# Designing a nanobody against HisF

A phenylalanine sits in a leucine-flanked loop of our target, the imidazole glycerol phosphate synthase subunit HisF, close to a short strand and a helix bearing both oily and charged side chains. The binder facing this site is a nanobody. Every structure and binding outcome here comes from a prediction model, and none is measured.

Target sequence: MTTKRIIACLDVKDGNVVKGVNFLNLQLKGDPVSLASLYEEEGADEIVFLDITATIEARKALYNVIKDTASVLSIPLTVGGGIRTPDDVSMALRSGADKVSINTAAVESSQIVKKSAEEFGSQAVVVAIDVKKVSGNWIVFTKSGTYNTRLDAIKWAKKVEELGAGEILLTSIDRDGTRLGYDLELTRKIVDSVNIPVIASGGAGKMEHFYEVFSLAKADAALAAGIFHDGIIKIKDLKSYLSQKGIEVRM

Starting nanobody: DVQLVESGGGLVNPGGSLRLSCAASGRTIRNYLTGWFRQAPGKEREFVVAILPKGGTFDAVSLEGRFTISRDNAKNTVYLQINSLRPEDTAVYYCASTRRISLYTIGKPEGYDYWGQGTLVTVSS

Computed backbone of the complex, before any changes:
Amino acid sequence: MTTKRIIACLDVKDGNVVKGVNFLNLQLKGDPVSLASLYEEEGADEIVFLDITATIEARKALYNVIKDTASVLSIPLTVGGGIRTPDDVSMALRSGADKVSINTAAVESSQIVKKSAEEFGSQAVVVAIDVKKVSGNWIVFTKSGTYNTRLDAIKWAKKVEELGAGEILLTSIDRDGTRLGYDLELTRKIVDSVNIPVIASGGAGKMEHFYEVFSLAKADAALAAGIFHDGIIKIKDLKSYLSQKGIEVRM
Amino acid sequence: DVQLVESGGGLVNPGGSLRLSCAASGRTIRNYLTGWFRQAPGKEREFVVAILPKGGTFDAVSLEGRFTISRDNAKNTVYLQINSLRPEDTAVYYCASTRRISLYTIGKPEGYDYWGQGTLVTVSS
């Protein structure tokens, strides 16, 4: 029986959080460092920054935010979005990130996964896999879910493990933003196909969805963004609920 | 354990700026969440802005970024810079602090253990 992880994801652009938090009719805006620190206090096990910044000059703001966040967190920080080269991986990790998440670049040149794992260790390398069901098949998509790679999701998951990835961040494009629940069938098939941890993403809408993804799909971690930012689920309450249902979580 | 004293209130013209101070004593405030609230006549106390021990800030979105908090640990003092003042900003401004930090109470008076007596800001109409 392994401890399950709850992960809060923040979308970051130009060093700023794209969406604030809204609790009980009070809308608050905080910087990414503040939000990450408060999610840790609320009981998050890890933080993911998903960077959508478009320019090299604005990327320097991201590296400063990574440095500042790492200085205040005791939990792992993962940085994703725009990781193209081993130098991008190195810059994020040297700035203080514990892990990087690689998506499009891994599909386009899978050697980035192997080289990064050899240089920094598998534990620092997360491969993000975005999946959509197309004509009955689980297909990998890249470029923020817009490009059909024609890669089978199960085969790609096995390949990234072989290349040295330490974790898979699995997003169901079909469920993302719906709040109708994680894709349990997809998640279970990926979990059964690899021996590295799988983080479920896409579709969380209520506490029961977390229970299901852990108990039925056997995910090692579950990631959410909007449901936490909108105050629909408080992480402390979620962990109490999961513990009462027999899911092992760090309290 | 910590005492808070606000100062810097007064009468200002619309469009002006004002800096409020919150001097703390009894304990250093660098390990406290410190925030500013305000209360207009006949209304509930309203969250304005707060600063975390490690320097991060939260502000009420409805106030459109016109309110900036800062902290000077050497002087054990927190500041509120108010810009582009409007008549609607007329209120008693309170400094508050707590060691009990929670994302869900940062904007609520109930989340704060220690309160100053307030300083009046009046914006002429």
């Amino acid at each position: 029986m392994t401890t399950k992880r709850i992960i809060a994801c923040l979308d970051v652009k130009d060093g700023n959080v794209v969406k604030g938090v809204n609790f009980l009719n009070l809308q608050l805006k905080g910087d990414p460092v503040s939000l990450a620190s408060l999610y840790e206090e609320e009981g998050a096990d890890e933080i993911v920054f998903l960077d959508i910044t478009a320019t090299i000059e604005a990327r320097k703001a991201l590296y400063n935010v990574i440095k500042d966040t790492a200085s205040v967190l005791s939990i792992p920080l993962t940085v994703g979005g725009g990781i193209r080269t081993p130098d991008d991986v190195s810059m994020a990790l040297r700035s203080g990130a514990d892990k990087v998440s690689i998506n499009t670049a891994a599909v386009e040149s899978s050697q980035i996964v192997k080289k990064s794992a050899e240089e920094f260790g598998s534990q620092a390398v997360v491969v993000a896999i975005d999946v959509k069901k197309v004509s009955g098949n689980w297909i990998v998509f890249t470029k923020s879910g817009t490009y059909n790679t024609r890669l089978d999701a199960i085969k790609w998951a096995k390949k990234v493990e072989e290349l040295g990835a330490g974790e898979i961040l699995l997003t169901s494009i079909d469920r993302d933003g719906t709040r109708l629940g994680y894709d349990l069938e997809l998640t279970r098939k990926i979990v059964d196909s690899v021996n590295i941890p799988v983080i479920a993403s896409g579709g969380a809408g209520k506490m029961e969805h977390f229970y299901e993804v852990f108990s039925l799909a056997k995910a090692d971690a579950a990631l959410a963004a909007g449901i936490f930012h909108d105050g629909i689920i408080k992480i402390k309450d979620l962990k109490s609920y999961l513990s009462q249902k027999g899911i092992e979580v760090r309290m | 354990d910590v005492q808070l004293v606000e100062s810097g209130g007064g009468l200002v013209n619309p469009g002006g700026s004002l800096r409020l101070s919150c001097a703390a004593s009894g304990r250093t405030i660098r390990n406290y969440l410190t925030g500013w609230f305000r209360q207009a006549p006949g209304k509930e106390r309203e969250f304005v802005v707060a600063i975390l021990p490690k320097g991060g800030t939260f502000d009420a979105v409805s106030l459109e970024g016109r309110f900036t908090i800062s902290r000077d640990n050497a002087k054990n003092t927190v500041y509120l810079q108010i810009n582009s003042l409007r008549p609607e900003d007329t209120a008693v401004y309170y400094c508050a602090s707590t060691r009990r930090i929670s994302l869900y109470t940062i904007g609520k008076p109930e989340g704060y253990d220690y309160w100053g007596q307030g300083t009046l800001v009046t914006v002429s109409s």

Residues are numbered sequentially along each chain, without an antibody numbering scheme. At the start, the binder's CDR2 loop and nearby framework lie along target residues L26 to L38, while CDR3 reaches the target's F23, L38, Y39, E42 and K234. Each round changes the binder and compares the result with the best design so far.

## G56D and D59Y

Are G56D and D59Y, both in CDR2, bad news for binding? No, they are good news: predicted binding improves greatly, and both carry forward.

The binder's G56 only grazes the target's D31 and S34, whereas D56 hydrogen-bonds to S34 and rests against L28. The pose shifts, so that position 59 pairs its backbone with the target's Q27 instead of K29. The tyrosine lies against K29, whose backbone now pairs with the binder's T57. Better strand pairing may contribute, but neither change can be credited alone.

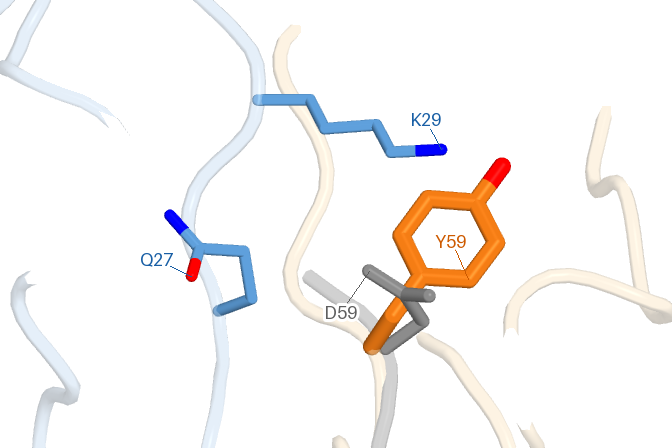
D59Y near target Q27 and K29, with the old binder laid onto the new pose; the old side chain is gray, the new one orange and target residues blue. The close-ups each come from a single predicted structure, whose polar contacts are dashed; the description keeps to bonds found in a majority of the models.

## L103K and G107I

Suppose we introduce L103K and G107I in CDR3: what happens to binding? Predicted binding falls sharply, and both are dropped.

The binder's L103 nestles against the target's L35, L38 and Y39, while G107 brushes L26. The variant has no reliable pose. A charge in that oily patch could be costly, as could extra bulk at 107, and this round cannot separate them.

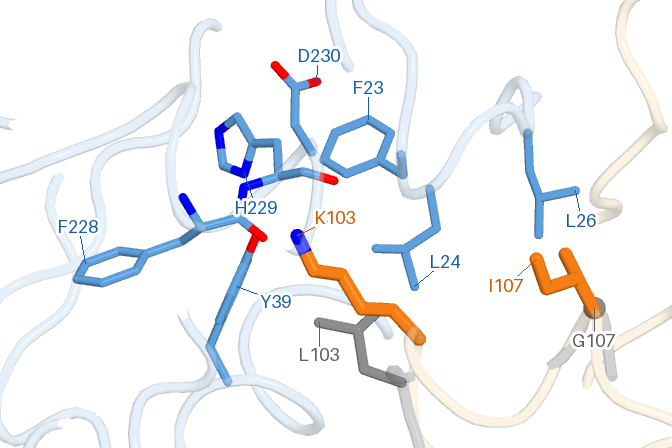
L103K and G107I laid onto the earlier pose, near target F23, L24, L26 and Y39.

## L52E

What would you expect from L52E in CDR2? Expect much weaker binding, so leucine stays.

The binder's L52 makes only glancing contact with the target's S34 and L38, yet with glutamate the model cannot settle on a complex. Such light contact hardly explains the loss; perhaps leucine supports the shape of its own loop.

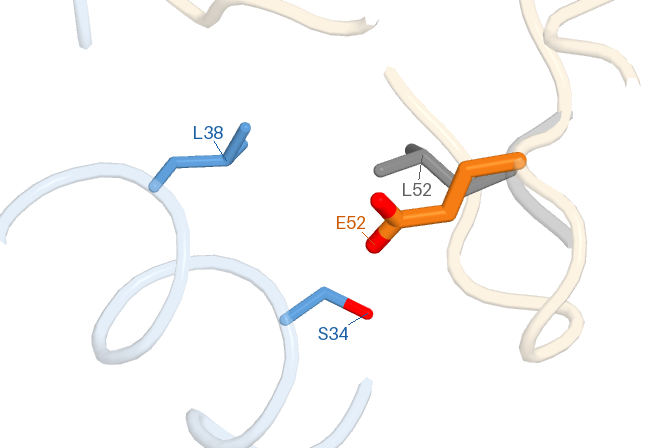
L52E laid onto the earlier pose, beside target S34 and L38.

## K54A

Does K54A in CDR2 spell trouble for binding? Yes, predicted binding is far weaker, and lysine is kept.

The binder's K54 forms a salt bridge with the target's D31 and leans on V33. Alanine does neither and merely skims S34. The binder's D56 also ends up near D31, so losing the positive charge plausibly trades attraction for repulsion.

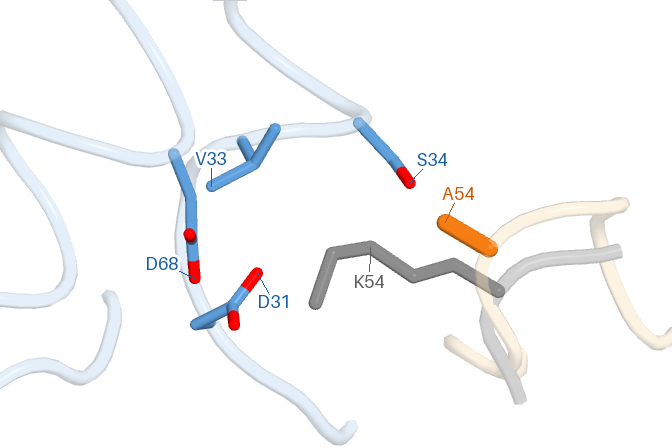
K54A with target D31, V33, S34 and D68.

## D56E

If we make D56E, what happens to binding? It drops steeply in the prediction, so aspartate remains.

The binder's D56 touches the target's L28 and hydrogen-bonds to S34. Glutamate keeps the charge but yields no trustworthy pose. Its extra carbon may carry the carboxylate beyond the reach of that bond.

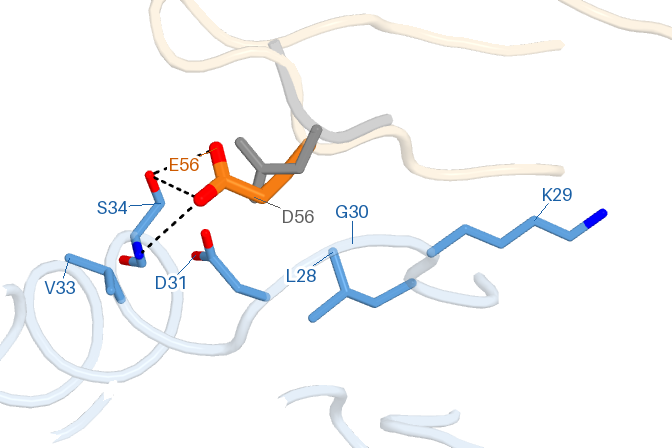
D56E among target L28, K29, D31 and S34.

## Y104R

What should we expect from Y104R in CDR3? Expect far weaker binding; the change is discarded.

The binder's Y104 lies against the target's L24, E42 and K234. Arginine might pair with E42, but no convincing complex emerges. A flat ring probably suits the leucine and the carbon stems of these charged neighbours better than a flexible, charged chain does.

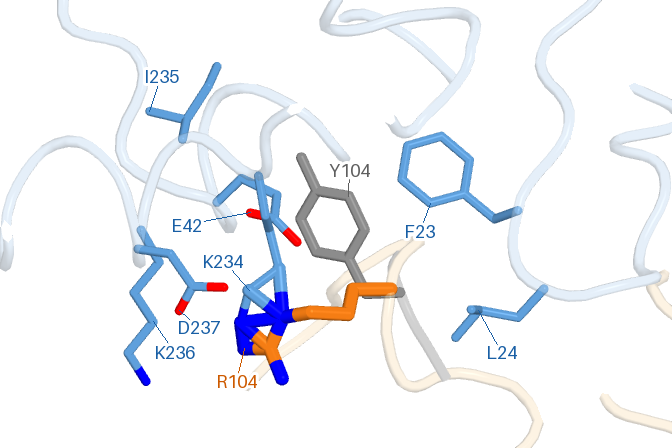
Y104R near target L24, E42 and K234.

## Y104E

Is Y104E bad news for binding? Yes, the prediction is far worse, and tyrosine stays.

Glutamate could attract the target's K234 but would also face E42, and the binder's placement is again uncertain. With either charge faring badly, the lost ring packing is a likely common cause.

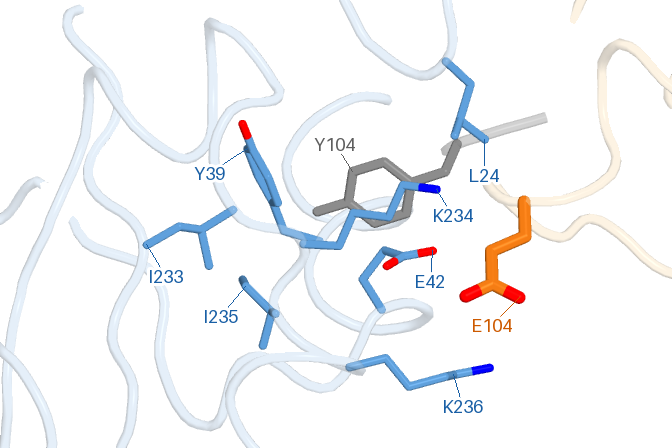
Y104E near target L24, E42 and K234.

## F58I

Say we introduce F58I in CDR2: how does binding respond? Predicted binding decreases, so phenylalanine is retained.

The binder's F58 contacts the target's F23, L26 and L28. Isoleucine keeps the leucines but misses F23. Elsewhere, the binder's L103 loses the target's L35, and its D56 nears the like-charged D31. The smaller, branched side chain seems to fill this hydrophobic space less well.

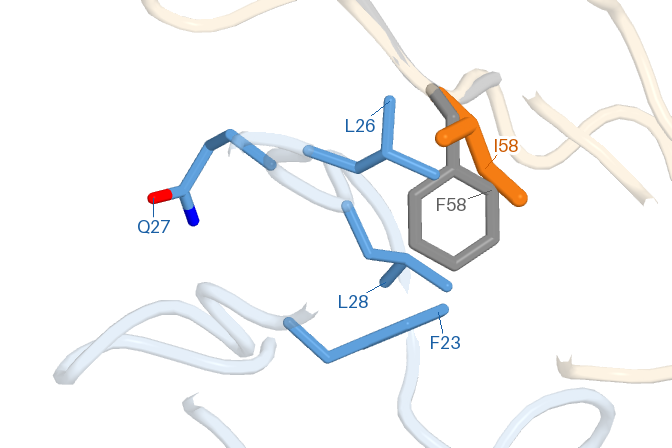
F58I with target F23, L26 and L28.

## D56T

What would you expect if D56T were applied? Expect much weaker binding, which leaves aspartate in place.

Threonine could in principle hydrogen-bond to the target's S34, as the binder's D56 does, but the model finds no dependable pose. Taken with glutamate, this suggests that aspartate's particular shape and carboxylate both matter.

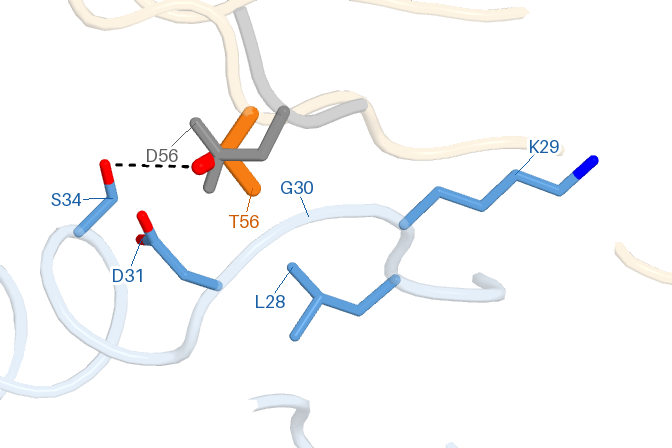
D56T among target L28, K29, D31 and S34.

## Y59T

Is Y59T bad news for binding? No, predicted binding improves, and this becomes the best design so far.

The binder's T59 keeps the backbone hydrogen bond to the target's Q27 but gives up tyrosine's contact with K29. The binder's F58 also slips off F23, so the contacts do not explain the gain. Threonine's preference for extended strands may help it hold the backbone pairing.

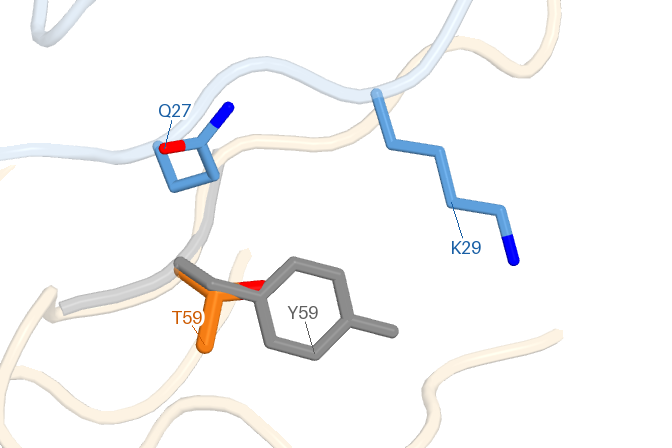
Y59T beside target Q27 and K29.

## F58Y and T59D

What happens to binding if we combine F58Y and T59D? Predicted binding falls a long way, and neither is kept.

Beforehand, the binder's F58 rests on the target's L26 and L28, and T59 pairs with Q27. Afterwards, no pose is credible. A hydroxyl may be unwelcome among leucines, and aspartate is a poor strand former, but either change could be responsible.

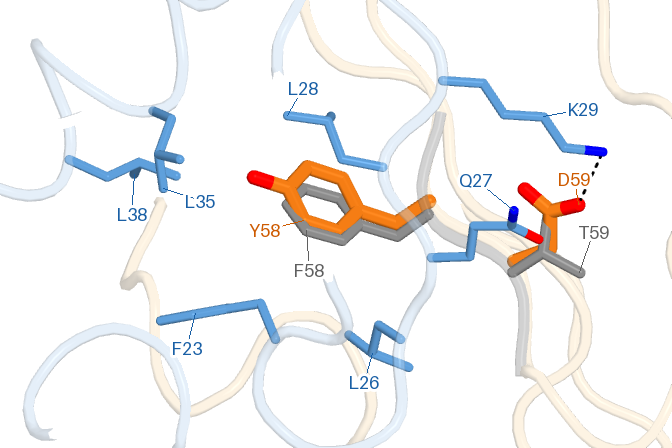
F58Y and T59D near target F23, L26, Q27, L28 and K29.

## L103I

What would you expect from L103I? Expect far weaker binding, so leucine remains.

The binder's L103 fits among the target's L24, L35, L38 and Y39. Isoleucine is just as large and oily, yet the model cannot place this variant with confidence. Branching nearer the backbone may spoil the fit or bend the loop, suggesting that shape matters as well as hydrophobicity.

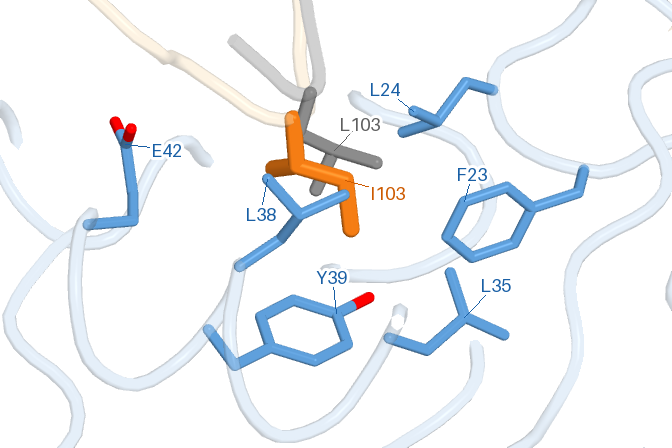
L103I among target L24, L35, L38 and Y39.

## K54R

Does K54R spell trouble for binding? No, predicted binding strengthens, and arginine carries forward.

In the best design so far, the binder's K54 leans on the target's V33 and forms its salt bridge with D68. Arginine keeps V33, lies against D68 and bridges both D31 and D68, although the binder's D56 loses touch with L28. The broad guanidinium group appears better able to span these aspartates.

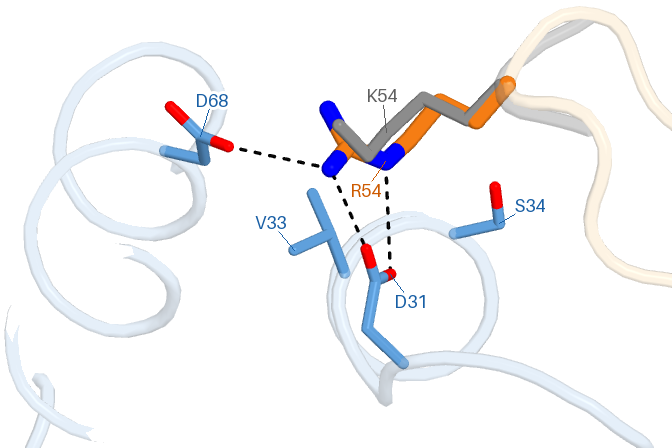
R54 replacing K54, with target D31, V33, S34 and D68.

## Y104R alongside R54 and T59

If we introduce Y104R now that R54 and T59 are present, what happens to binding? Predicted binding drops sharply, and tyrosine is kept.

The binder's Y104 still lies against the target's L24, E42 and K234, and arginine again leaves the pose unresolved. The gains in CDR2 do not seem to compensate for losing this ring.

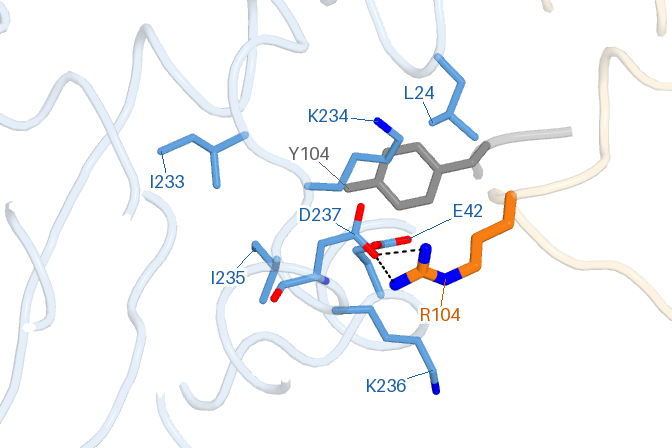
Y104R near target L24, E42 and K234.

## What this target wants from a binder

The best design overall carries K54R, G56D and D59T. Its modelled interface is confident, and its predicted binding is far better than the start's.

Final nanobody: DVQLVESGGGLVNPGGSLRLSCAASGRTIRNYLTGWFRQAPGKEREFVVAILPRGDTFTAVSLEGRFTISRDNAKNTVYLQINSLRPEDTAVYYCASTRRISLYTIGKPEGYDYWGQGTLVTVSS

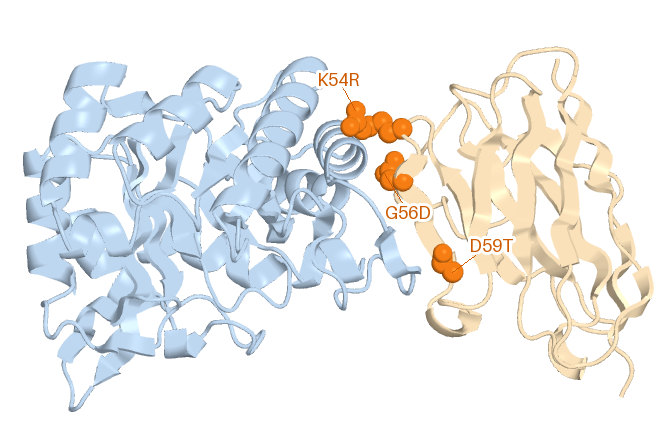
The whole final complex, with the target pale blue, the binder pale orange and side chains that differ from the start as orange spheres.

In CDR2, the predictions favor a long positive side chain at 54, preferably arginine, facing the target's D31 and D68, and aspartate at 56 for the bond to S34. They favor T57 and T59 pairing their backbones with the target's K29 and Q27, with F58 between them against F23, L26 and L28. In CDR3, they favor leucine at 103 against the target's L24, L35, L38 and Y39, and tyrosine at 104 against L24, E42 and K234.

They argue against glutamate at 52, alanine at 54 and either charge at 104. Even modest swaps such as D56E, D56T, F58I and L103I weaken predicted binding, so side-chain shape appears to count as much as chemical class.